The starting design is an antibody Fv directed at a 4-oxalocrotonate tautomerase-like domain-containing protein.

Target: MPMLDAYIPAGALAADVERSLISELTELLLRHEGADPTDERARAIAWVFLHRPAEVFVAGEITDQPRYRFVASVPEGQFTDARRAALVADVTSAVLRAENGAYPADPNRVWVFTNEIPDGTWGGAGRINTLADIVGYVTGDPDVGRAYAEKTLSARRAVPA

Starting design: VH: EVQLVESGGGLVQPGGSLRLSCAASGFTLDDYTMHWVRQAPGKGLEWVAYIFIDLPLVSYADSVKGRFTISADTSKNTAYLQMNSLRAEDTAVYYCARRGEEFYKYIDYWGQGTLVTVSS VL: DIQMTQSPSSLSASVGDRVTITCRASQSIFNYLAWYQQKPGKAPKLLIYSKSYLQSGVPSRFSGSRSGTDFTLTISSLQPEDFATYYCQQYYSHPYTFGQGTKVEIK

The predicted pose of the binder on its target:
Amino acid sequence: MPMLDAYIPAGALAADVERSLISELTELLLRHEGADPTDERARAIAWVFLHRPAEVFVAGEITDQPRYRFVASVPEGQFTDARRAALVADVTSAVLRAENGAYPADPNRVWVFTNEIPDGTWGGAGRINTLADIVGYVTGDPDVGRAYAEKTLSARRAVPA
Amino acid sequence: EVQLVESGGGLVQPGGSLRLSCAASGFTLDDYTMHWVRQAPGKGLEWVAYIFIDLPLVSYADSVKGRFTISADTSKNTAYLQMNSLRAEDTAVYYCARRGEEFYKYIDYWGQGTLVTVSS
Amino acid sequence: DIQMTQSPSSLSASVGDRVTITCRASQSIFNYLAWYQQKPGKAPKLLIYSKSYLQSGVPSRFSGSRSGTDFTLTISSLQPEDFATYYCQQYYSHPYTFGQGTKVEIK
């Protein structure tokens, strides 16, 4: 159940390019949380909310170059340091490609946040959806969901060296 | 080249035991979910058990729970099905099968099968 | 458990014929359906996954489609090597279940 809040200023991208970007971002989000980006059930619970900031201020001033903000939310345990780094790099690259040279290619204009939602705190369909519930749904096997969540959350909660 | 080779089938009396082996080559067993699927003579296919080594997890069809045990030896790249308390209705060709690279879903490779006959 | 009902149970056809096999799921399974080919004395072989995607090496005369809970395997021009039994399988939820099979015989 990955979610992305995408903040893209109005007019920064052509409409057809933006739709293609949102499609690409959906696949990147799924891939970098460890899901199959072509899986129908996984895709159905991967949501992108497109936001239009009314104004963006840089150093207290209105900017003439677009700034992009992306806030990813995934269930606890789904991001590793490697997955976070890969997601940030790939989202930044996808956005700059979508600009197609309309602005100098500057990765500093793209910020990406990689949040985890604590297990037991993600509500959907009027109930709490745990990591076990989500993986059980996507795989069609509740036993896989429980085993995966037990392994993943136990490893995450171990004391680092 | 992915290959799965079953062995260990044969004739056994009701209440007896057999151990089936599935030797895998062309891939590492512990990276995949391995299945046993059976086909009674003249009948369709029935899923029996799976093993997901990396989690770990095993699962069984209700018809074999408590009687069959699936296991694997990663050092030999081999999966096993220990069948105890065999019944006439367990008579079938037993196939070893691999779940595809999409970690979750369809079977992409099958072994040749091994015949188990349970008859008095 | 999700029941998969195939029809027909058997059919006779000649080389070059168009063959259609139907599989109905007892509930929605979206596109989580595979088709297998099994020749006598051989293991099943994957033909189609996700309703309509051909496995590598499968001839383009095989195609799959869906209408609701009804799935169709089509062989556009039957070849001698296509005489076999065909099974559908749902992999939407555990346990996996198979159709009863459709035997395609030489007319």
């Amino acid at each position: 159940m990955p979610m992305l809040d995408a903040y893209i200023p109005a007019g920064a991208l052509a409409a057809d390019v933006e739709r293609s970007l949102i499609s690409e971002l959906t696949e990147l989000l799924l891939r970098h949380e460890g899901a199959d980006p072509t899986d129908e059930r996984a895709r159905a619970i991967a949501w992108v909310f497109l936001h239009r900031p009314a104004e963006v201020f840089v150093a207290g001033e209105i900017t003439d170059q677009p700034r992009y903000r992306f806030v990813a939310s995934v269930p606890e345990g789904q991001f590793t340091d490697a997955r976070r780094a890969a997601l940030v790099a790939d989202v930044t690259s996808a956005v700059l490609r979508a600009e197609n040279g309309a602005y100098p290619a500057d990765p500093n204009r793209v910020w990406v946040f990689t949040n985890e939602i604590p297990d037991g705190t993600w509500g959907g369909a009027g109930r709490i959806n745990t990591l076990a519930d989500i993986v059980g749904y996507v795989t069609g096997d509740p036993d896989v969901g429980r085993a995966y969540a037990e392994k993943t959350l136990s490893a995450r909660r171990a004391v680092p060296a | 080249e992915v290959q799965l080779v079953e062995s260990g089938g044969g004739l056994v009396q009701p209440g007896g035991s057999l151990r089936l082996s599935c030797a895998a080559s062309g891939f590492t067993l512990d990276d995949y979910t391995m299945h046993w699927v059976r086909q009674a003579p003249g009948k369709g296919l029935e899923w029996v058990a799976y093993i997901f080594i990396d989690l770990p997890l095993v699962s069984y069809a209700d018809s074999v729970k408590g009687r069959f045990t699936i296991s694997a030896d990663t050092s030999k790249n081999t999966a096993y099905l220990q069948m105890n308390s065999l019944r006439a209705e367990d008579t079938a060709v037993y196939y070893c099968a691999r779940r595809g690279e999409e970690f979750y879903k369809y079977i992409d490779y099958w072994g040749q099968g091994t015949l188990v006959t349970v008859s008095s | 458990d999700i029941q998969m009902t195939q029809s027909p149970s058997s059919l006779s056809a000649s080389v070059g014929d168009r063959v259609t096999i139907t599989c109905r799921a007892s509930q929605s399974i979206f596109n989580y359906l595979a088709w297998y080919q099994q020749k006598p004395g051989k293991a099943p072989k994957l033909l189609i996954y996700s309703k309509s995607y051909l496995q590598s090496g499968v001839p383009s005369r095989f195609s799959g489609s869906r209408s609701g809970t009804d799935f169709t395997l089509t062989i556009s021009s039957l070849q001698p090597e296509d005489f076999a039994t065909y099974y559908c399988q749902q992999y939407y939820s555990h346990p996996y279940t198979f159709g009863q099979g459709t035997k395609v015989e030489i007319k």

Binder residues carry H: or L: for the heavy or light chain and are numbered sequentially along each; target residues have no prefix. All structures and binding outcomes here come from computation, not experiment.

CDR-H2 lies along a target helix from Asp143 to Lys151, where H:Asp54 forms a salt bridge with Lys151, and H:Tyr50 hydrogen-bonds to nearby Asp141. CDR-H3 reaches Asp36 and Thr139. CDR-L1 meets Asp39, Glu40 and Arg41, where an acidic loop enters a helix, and CDR-L3 touches Arg41, Gly140 and Asp141.

The first variant combines H:Leu57Val, L:Phe30Leu, L:Ser93Thr and L:His94Pro. H:Leu57 packs against Asp143 and Val144, L:Phe30 grazes Glu40, L:Ser93 grazes Gly140, and L:His94 touches Asp141 and shares a backbone hydrogen bond with Gly140. Computed binding goes up, and this becomes the current lead. The valine keeps its predecessor's contacts, L:Leu30 settles against Glu40 and Arg41, and L:Thr93 bonds to the Gly140 backbone as the bond from L:94 disappears. Better fit at these positions may explain the gain, though no swap is isolated.

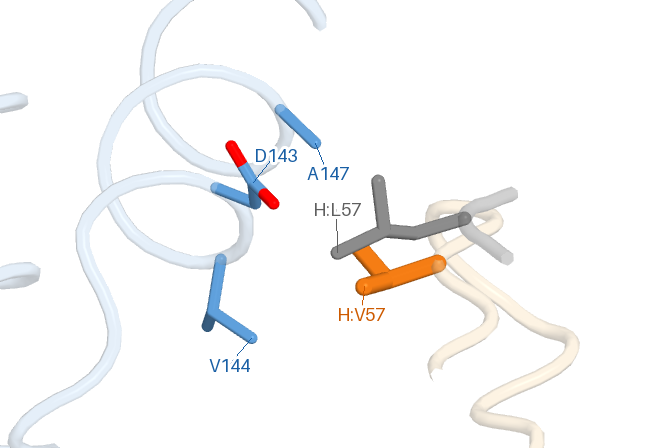
H:Leu57Val beside Asp143, Val144 and Ala147, with the old side chain gray, the new one orange and target residues blue. Throughout, dashed lines are the polar contacts of just the one model drawn; only those that persist from model to model count as bonds in the text.

The next variant carries H:Leu55Gln, L:Tyr32Trp, L:Tyr92Asn and L:Pro94Glu. H:Leu55 covers Val144, Ala147 and Tyr148; L:Tyr32 packs and hydrogen-bonds along Asp39 to Arg41; L:Tyr92 rests on Arg41, and L:Pro94 on Asp141. The modelled interaction gets much weaker, and no reliable pose emerges. A polar group on a hydrophobic patch and an acid near Asp141 are plausible liabilities.

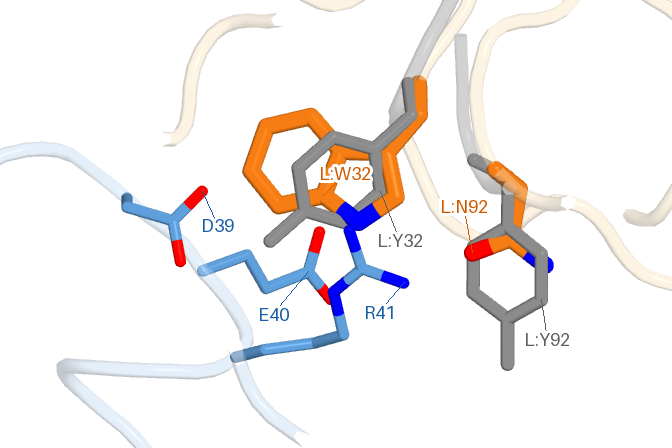
L:Tyr32Trp and L:Tyr92Asn overlaid on the earlier design's pose, with Asp39, Glu40 and Arg41.

H:Glu102Leu is paired with L:Tyr32Asn. The glutamate sits against the like-charged Asp36, while the tyrosine spans Asp39 to Arg41. The pair is predicted to improve binding and joins the lead. H:Leu102 packs on Gly34, and L:Asn32 retains a hydrogen bond to Asp39. H:Phe103 gains a backbone bond to Gly34 and contact with Val135, and H:Tyr104 reaches Ala35. Relief of charge repulsion may let CDR-H3 settle more closely.

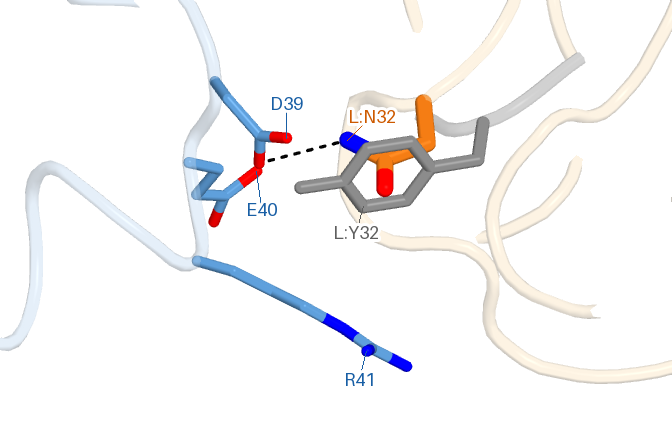
L:Tyr32Asn beside Asp39, Glu40 and Arg41.

H:Leu102Ser and L:Asn32Arg revisit those positions, which contact Gly34 and Asp39 respectively. Computed binding goes down sharply. The serine bonds to the Gly34 backbone, and the arginine pairs with Asp39 and reaches the backbone of Val138 and Thr139. However, H:Tyr50 loses Asp141, and H:Phe52 and H:Leu55 lose Val144, suggesting that the new bonds come at the expense of CDR-H2 seating.

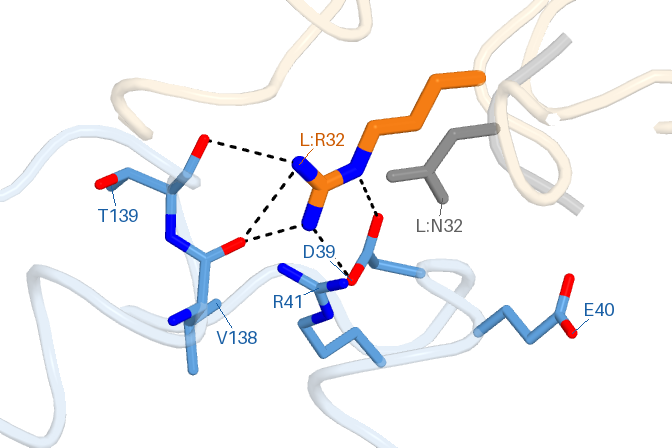
L:Asn32Arg with Asp39, Glu40, Arg41, Val138 and Thr139.

A heavy-chain variant introduces H:Leu55Tyr, H:Leu102Tyr, H:Tyr104Gln and H:Lys105Asn. The leucines touch the Val144 patch and Gly34 respectively, and H:Tyr104 covers Ala35 to Pro37. H:Lys105 pairs with Asp39, bonds to the Val138 backbone and packs on Thr139, close to Arg41. This design is predicted to bind far more weakly. H:Tyr55 shifts toward Glu150 and Lys151, H:Gln104 touches Asp36 and Asp39, and H:Asn105 only brushes Thr139. H:Tyr102 spreads over Arg31 and Gly34 to Pro37, perhaps displacing H:Phe103, which loses Val135, Thr139 and its bond to Gly34.

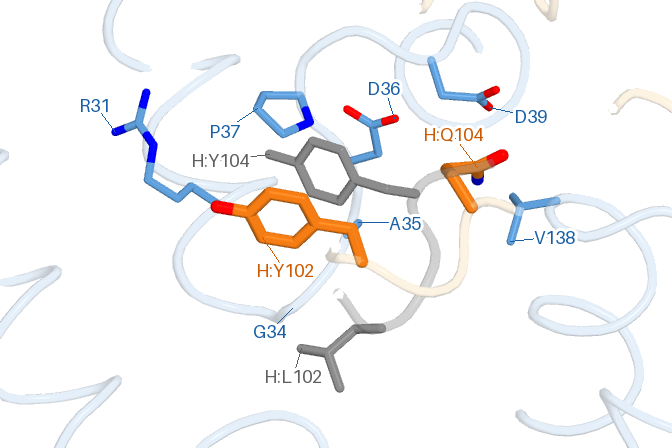
H:Tyr104Gln and H:Leu102Tyr with Arg31, Gly34 to Pro37, Asp39 and Val138.

H:Met34Ile, H:Phe52Val, H:Glu101Gly and L:Leu30Ser come together. H:Met34 has no steady target contact, H:Phe52 packs on Val144, H:Glu101 skims Gly34, and L:Leu30 lies against Glu40 and Arg41. The set is predicted to be neutral, so the lead stands. Contacts at H:52, H:101 and L:30 fade, while H:Leu102 moves from Gly34 to Val144 and Tyr148, possibly compensating.

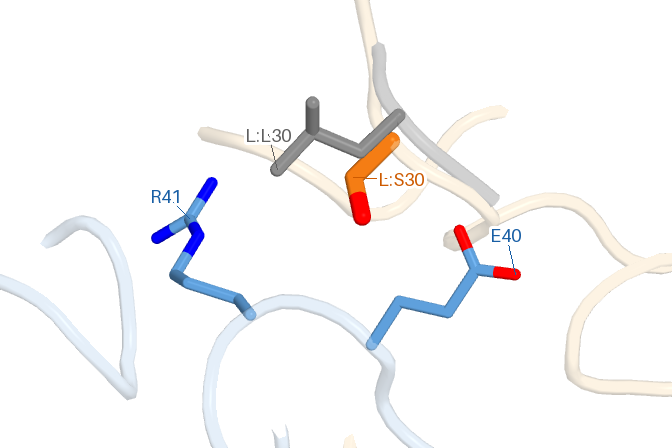
L:Leu30Ser beside Glu40 and Arg41.

H:Leu102Gln and H:Lys105Tyr replace the leucine on Gly34 and the lysine between Asp39 and Thr139. Together they are predicted to impair binding. The glutamine hydrogen-bonds to Arg83, and the tyrosine keeps only the Thr139 packing. L:Ser50 loses its bond to the Thr38 backbone, and L:Tyr92 its bond to Arg41. Lost nonpolar packing at H:102 or added bulk at H:105 could be responsible.

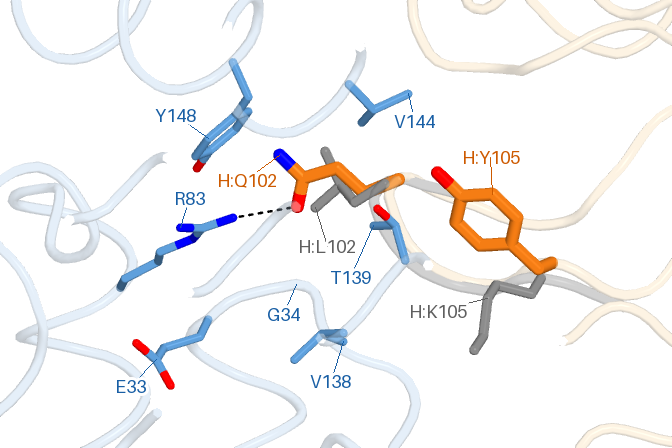
H:Lys105Tyr and H:Leu102Gln with Glu33, Gly34, Arg83, Val138, Thr139, Val144 and Tyr148.

Another variant makes the swaps H:Leu102Thr, H:Phe103Gln, L:Leu30Ile and L:Ser50Gly. The leucines contact Gly34 and the Glu40–Arg41 pair respectively, H:Phe103 sits among Gly34, Val135, Thr139 and Tyr148, and L:Ser50 hydrogen-bonds to Thr38. The modelled interaction gets weaker. H:Thr102 touches Tyr148 and L:Ile30 keeps the leucine's contacts, but H:Gln103 gives up Thr139 and Tyr148, and the glycine lets go of Thr38. Those losses probably outweigh a new salt bridge from H:Glu101 to Arg83.

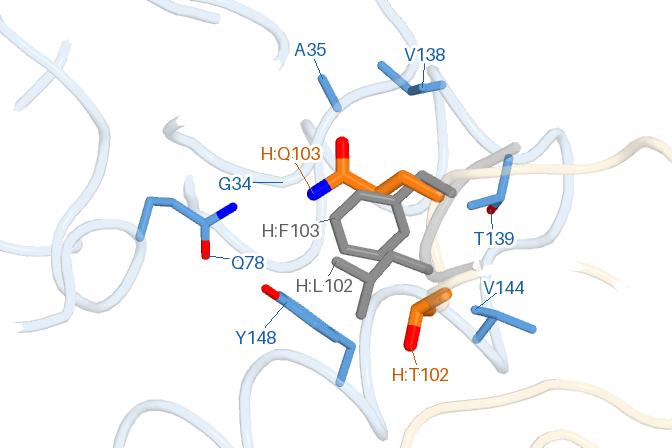
H:Phe103Gln and H:Leu102Thr with Gly34, Ala35, Gln78, Val138, Thr139, Val144 and Tyr148.

H:Leu55Val accompanies L:Leu30Ile, L:Thr93Trp and L:Pro94Glu. In the lead, H:Leu55 spans Val144 to Tyr148, L:Leu30 meets Glu40 and Arg41, L:Thr93 bonds to the Gly140 backbone, and L:Pro94 brushes Gly140. The combination is predicted to be deleterious. The shorter valine misses Val144, the tryptophan trades the hydrogen bond for packing on Gly140 and Pro142, and the glutamate lands near Asp141, where repulsion is likely. The isoleucine again preserves its contacts.

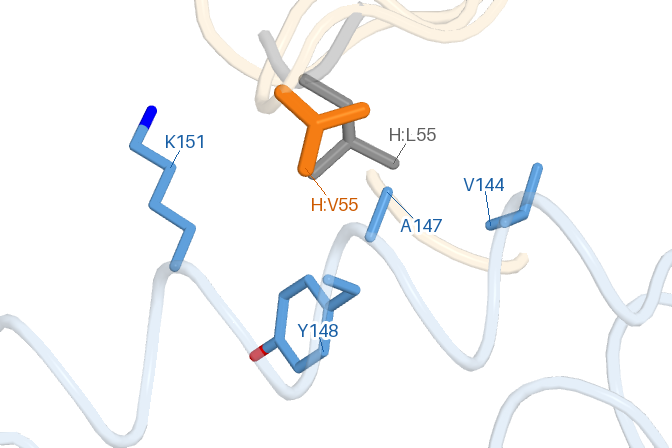
H:Leu55Val with Val144, Ala147, Tyr148 and Lys151.

H:Leu55Arg is combined with L:Asn31Gln, L:Ser50His and L:Tyr53Arg. H:Leu55 occupies the Val144 patch, L:Asn31 hydrogen-bonds to the backbone of Thr38 and Glu40, and L:Ser50 and L:Tyr53 both contact Thr38. Computed binding goes down steeply, leaving no trustworthy pose. Larger side chains may crowd Thr38, and a charge seems ill suited to the leucine's nonpolar site.

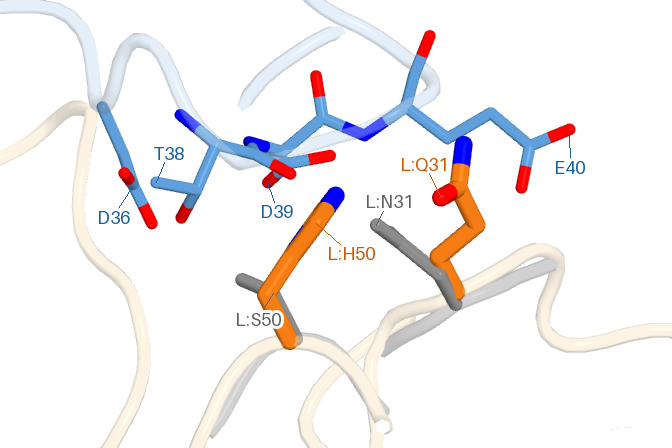
L:Asn31Gln and L:Ser50His overlaid on the earlier design's pose, with Asp36, Thr38, Asp39 and Glu40.

H:Phe103Thr, H:Tyr104Met, H:Tyr106Lys and L:Asn31Thr are tested together. H:Phe103 contacts Gly34, Val135, Thr139 and Tyr148, H:Tyr104 covers Ala35 to Pro37, H:Tyr106 grazes Asp36, and L:Asn31 holds the Thr38 and Glu40 backbone. The variant is predicted to bind much more weakly. H:Thr103 only skims Ala35 and Asp36, the methionine and lysine make no steady contact, and L:Thr31 keeps just its backbone bond to Glu40. CDR-H3 largely disengages, probably for want of the rings at H:103 and H:104.

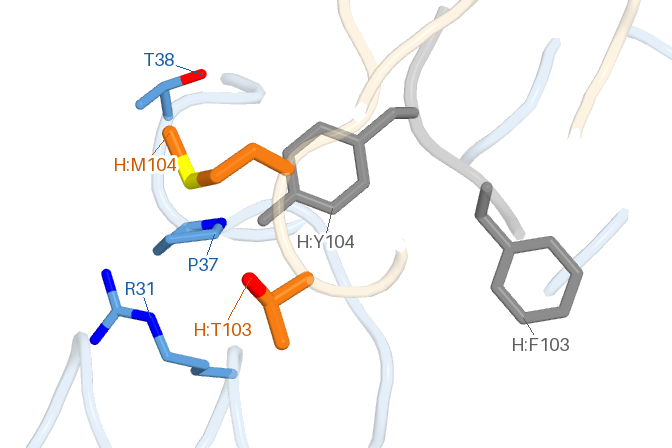
H:Phe103Thr and H:Tyr104Met, with the old binder overlaid on the new pose, beside Arg31, Pro37 and Thr38.

The following variant has H:Phe52Val, H:Lys105Arg, L:Asn32Ser and L:Tyr92Phe. H:Phe52 touches Val144, H:Lys105 and L:Asn32 both engage Asp39, and L:Tyr92 packs and hydrogen-bonds with Arg41. Computed binding is about unchanged, and the lead is kept. The arginine preserves the salt bridge and the phenylalanine stays on Arg41, suggesting that the tyrosine hydroxyl is dispensable. The valine and serine barely reach their partners, and H:Leu102 again moves to Tyr148.

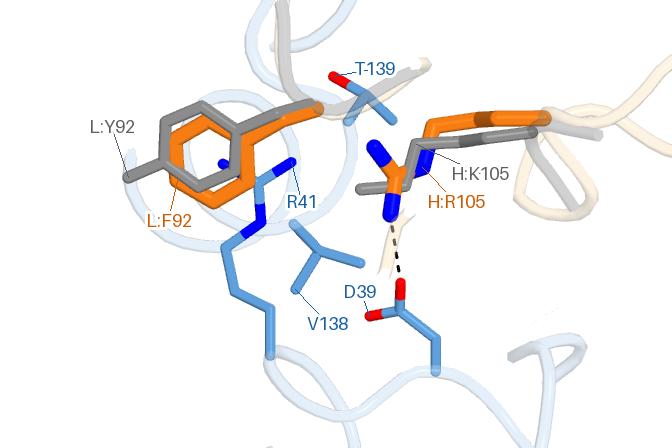
H:Lys105Arg and L:Tyr92Phe with Asp39, Arg41, Val138 and Thr139.

H:Asp54Asn and L:Tyr92Glu alter the residue paired with Lys151 and the ring lying on Arg41. They are predicted to impair binding severely. The asparagine keeps the backbone bond to Lys151 but not the salt bridge. The glutamate forms a salt bridge with Arg41, yet the packing there goes, as do the bonds from L:Asn31 to the Thr38 and Glu40 backbone. The new ion pair apparently cannot repay these losses.

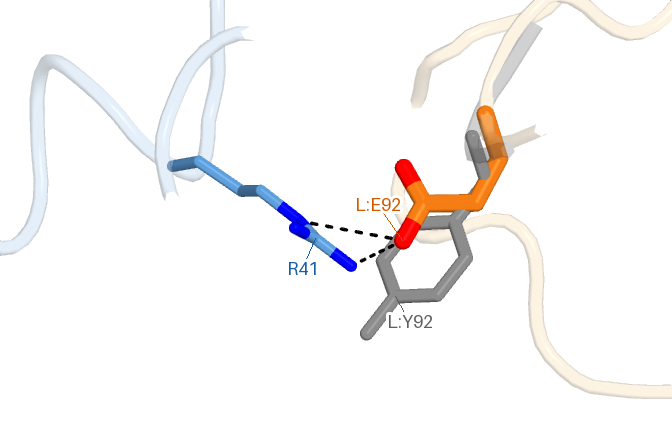
L:Tyr92Glu beside Arg41.

L:Asn32Ala and L:Ser50Gln change the hydrogen-bond partners of Asp39 and Thr38. The modelled interaction gets far weaker, with no dependable pose. Since serine at L:32 was tolerated with little Asp39 contact, a glutamine too long for the space beside Thr38 is the likelier cause, though the swaps are not separated.

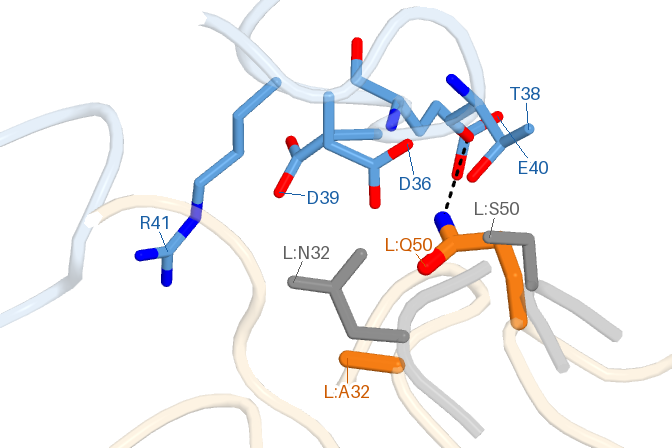
L:Ser50Gln and L:Asn32Ala with Asp36 and Thr38 to Arg41.

H:Lys105Leu comes with L:Lys51Ala. H:Lys105 pairs with Asp39 and contacts Val138 and Thr139 close to Arg41, whereas L:Lys51 has no steady target contact. The pair is predicted to be beneficial and is carried forward. The leucine keeps the Thr139 packing without the salt bridge, the alanine makes no steady contact, and L:Asn32 gains a hydrogen bond to Arg41 as L:Tyr92 loses one. Removing a charge near Arg41 may help, but asparagine and tyrosine also did so in variants with weaker computed binding, so the leucine's shape may matter too.

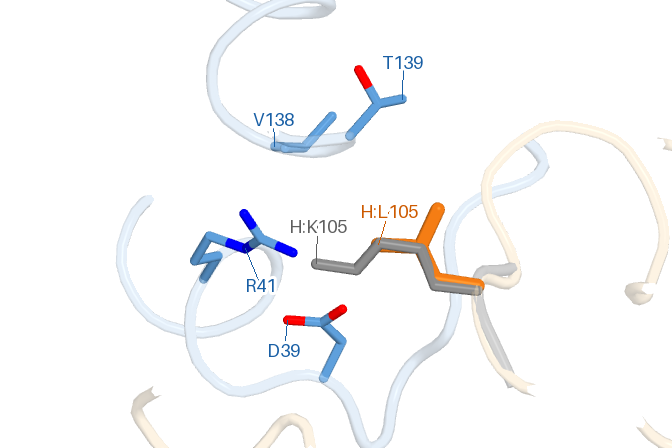
H:Lys105Leu with Asp39, Arg41, Val138 and Thr139.

H:Leu102Phe, H:Tyr106Gly, L:Leu30Ile and L:Tyr53Arg are introduced next. The original side chains touch Gly34, Asp36 (lightly), the Glu40–Arg41 pair and Thr38, in that order. The set is predicted to be strongly deleterious, and the pose is uncertain. Isoleucine at L:30 kept its contacts earlier, so suspicion falls on the reshaped CDR-H3 or the loss of the ring on Thr38.

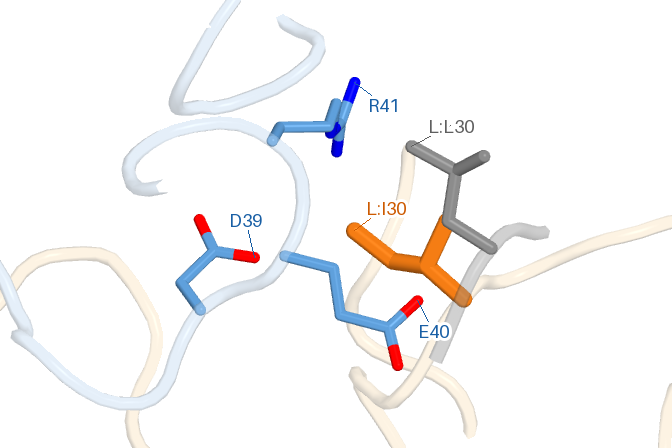
L:Leu30Ile beside Asp39, Glu40 and Arg41.

H:Phe52Val is combined with H:Tyr106Arg, H:Asp108Leu and L:Ser52Thr. H:Phe52 packs on Val144 and H:Tyr106 grazes Asp36; the other two lack steady target contacts. This variant is predicted to bind more tightly and becomes the lead. H:Arg106 forms a salt bridge with Asp36, the valine barely meets Val144, and H:Leu102 shifts from Gly34 to Tyr148. H:Leu108 and L:Thr52 stay clear of the target. The salt bridge is the most evident explanation, although indirect effects remain possible.

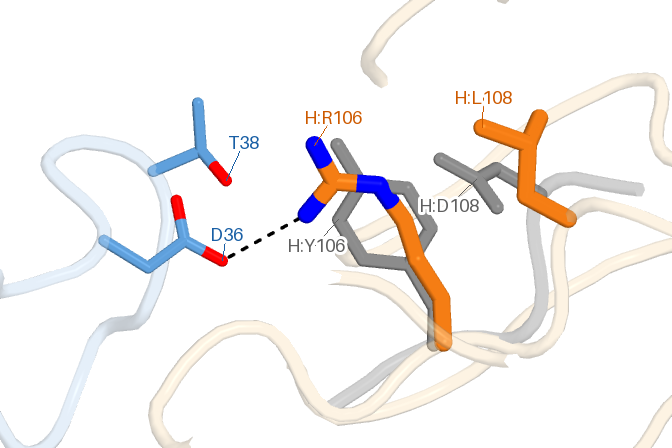
H:Tyr106Arg and H:Asp108Leu with Asp36 and Thr38.

This lead is the best design overall, with a confidently modelled interface and far stronger predicted binding than the start. It carries H:Phe52Val, H:Leu57Val, H:Glu102Leu, H:Lys105Leu, H:Tyr106Arg, H:Asp108Leu, L:Phe30Leu, L:Tyr32Asn, L:Lys51Ala, L:Ser52Thr, L:Ser93Thr and L:His94Pro.

Final design: VH: EVQLVESGGGLVQPGGSLRLSCAASGFTLDDYTMHWVRQAPGKGLEWVAYIVIDLPVVSYADSVKGRFTISADTSKNTAYLQMNSLRAEDTAVYYCARRGELFYLRILYWGQGTLVTVSS VL: DIQMTQSPSSLSASVGDRVTITCRASQSILNNLAWYQQKPGKAPKLLIYSATYLQSGVPSRFSGSRSGTDFTLTISSLQPEDFATYYCQQYYTPPYTFGQGTKVEIK

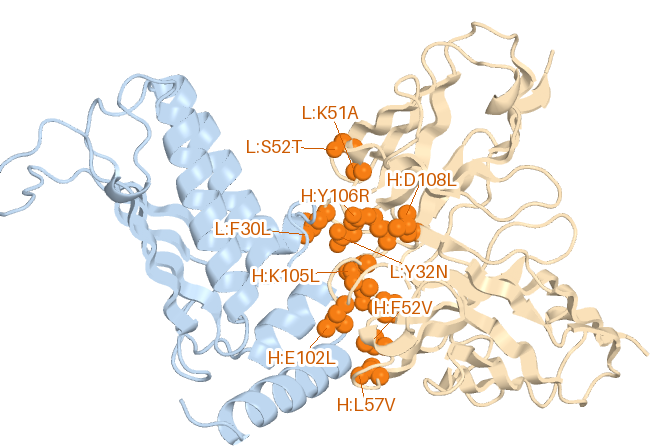
The whole final complex, with the target pale blue, the binder pale orange and side chains that differ from the start as orange spheres.

With the caveat that swaps always came in groups, the predictions favor a hydrophobic core against the target's Val135 to Tyr148 region: leucines at H:55, H:102 and H:105 and phenylalanine at H:103, with H:Tyr104 covering Ala35 to Pro37. Around it they favor matched charges, H:Asp54 for Lys151 and H:Arg106 for Asp36, and the hydrogen bond from H:Tyr50 to Asp141. The Thr38 to Arg41 stretch suits compact polar side chains at L:31, L:32 and L:50, with rings at L:53 on Thr38 and L:92 on Arg41, while L:Thr93 holds the Gly140 backbone.

The predictions disfavor acids facing Asp36 or Asp141, polar or aromatic replacements for H:Leu55 and H:Leu102, loss of the rings at H:103 and H:104, and added bulk at L:50. New salt bridges tend to accompany stronger computed binding only when the existing packing survives.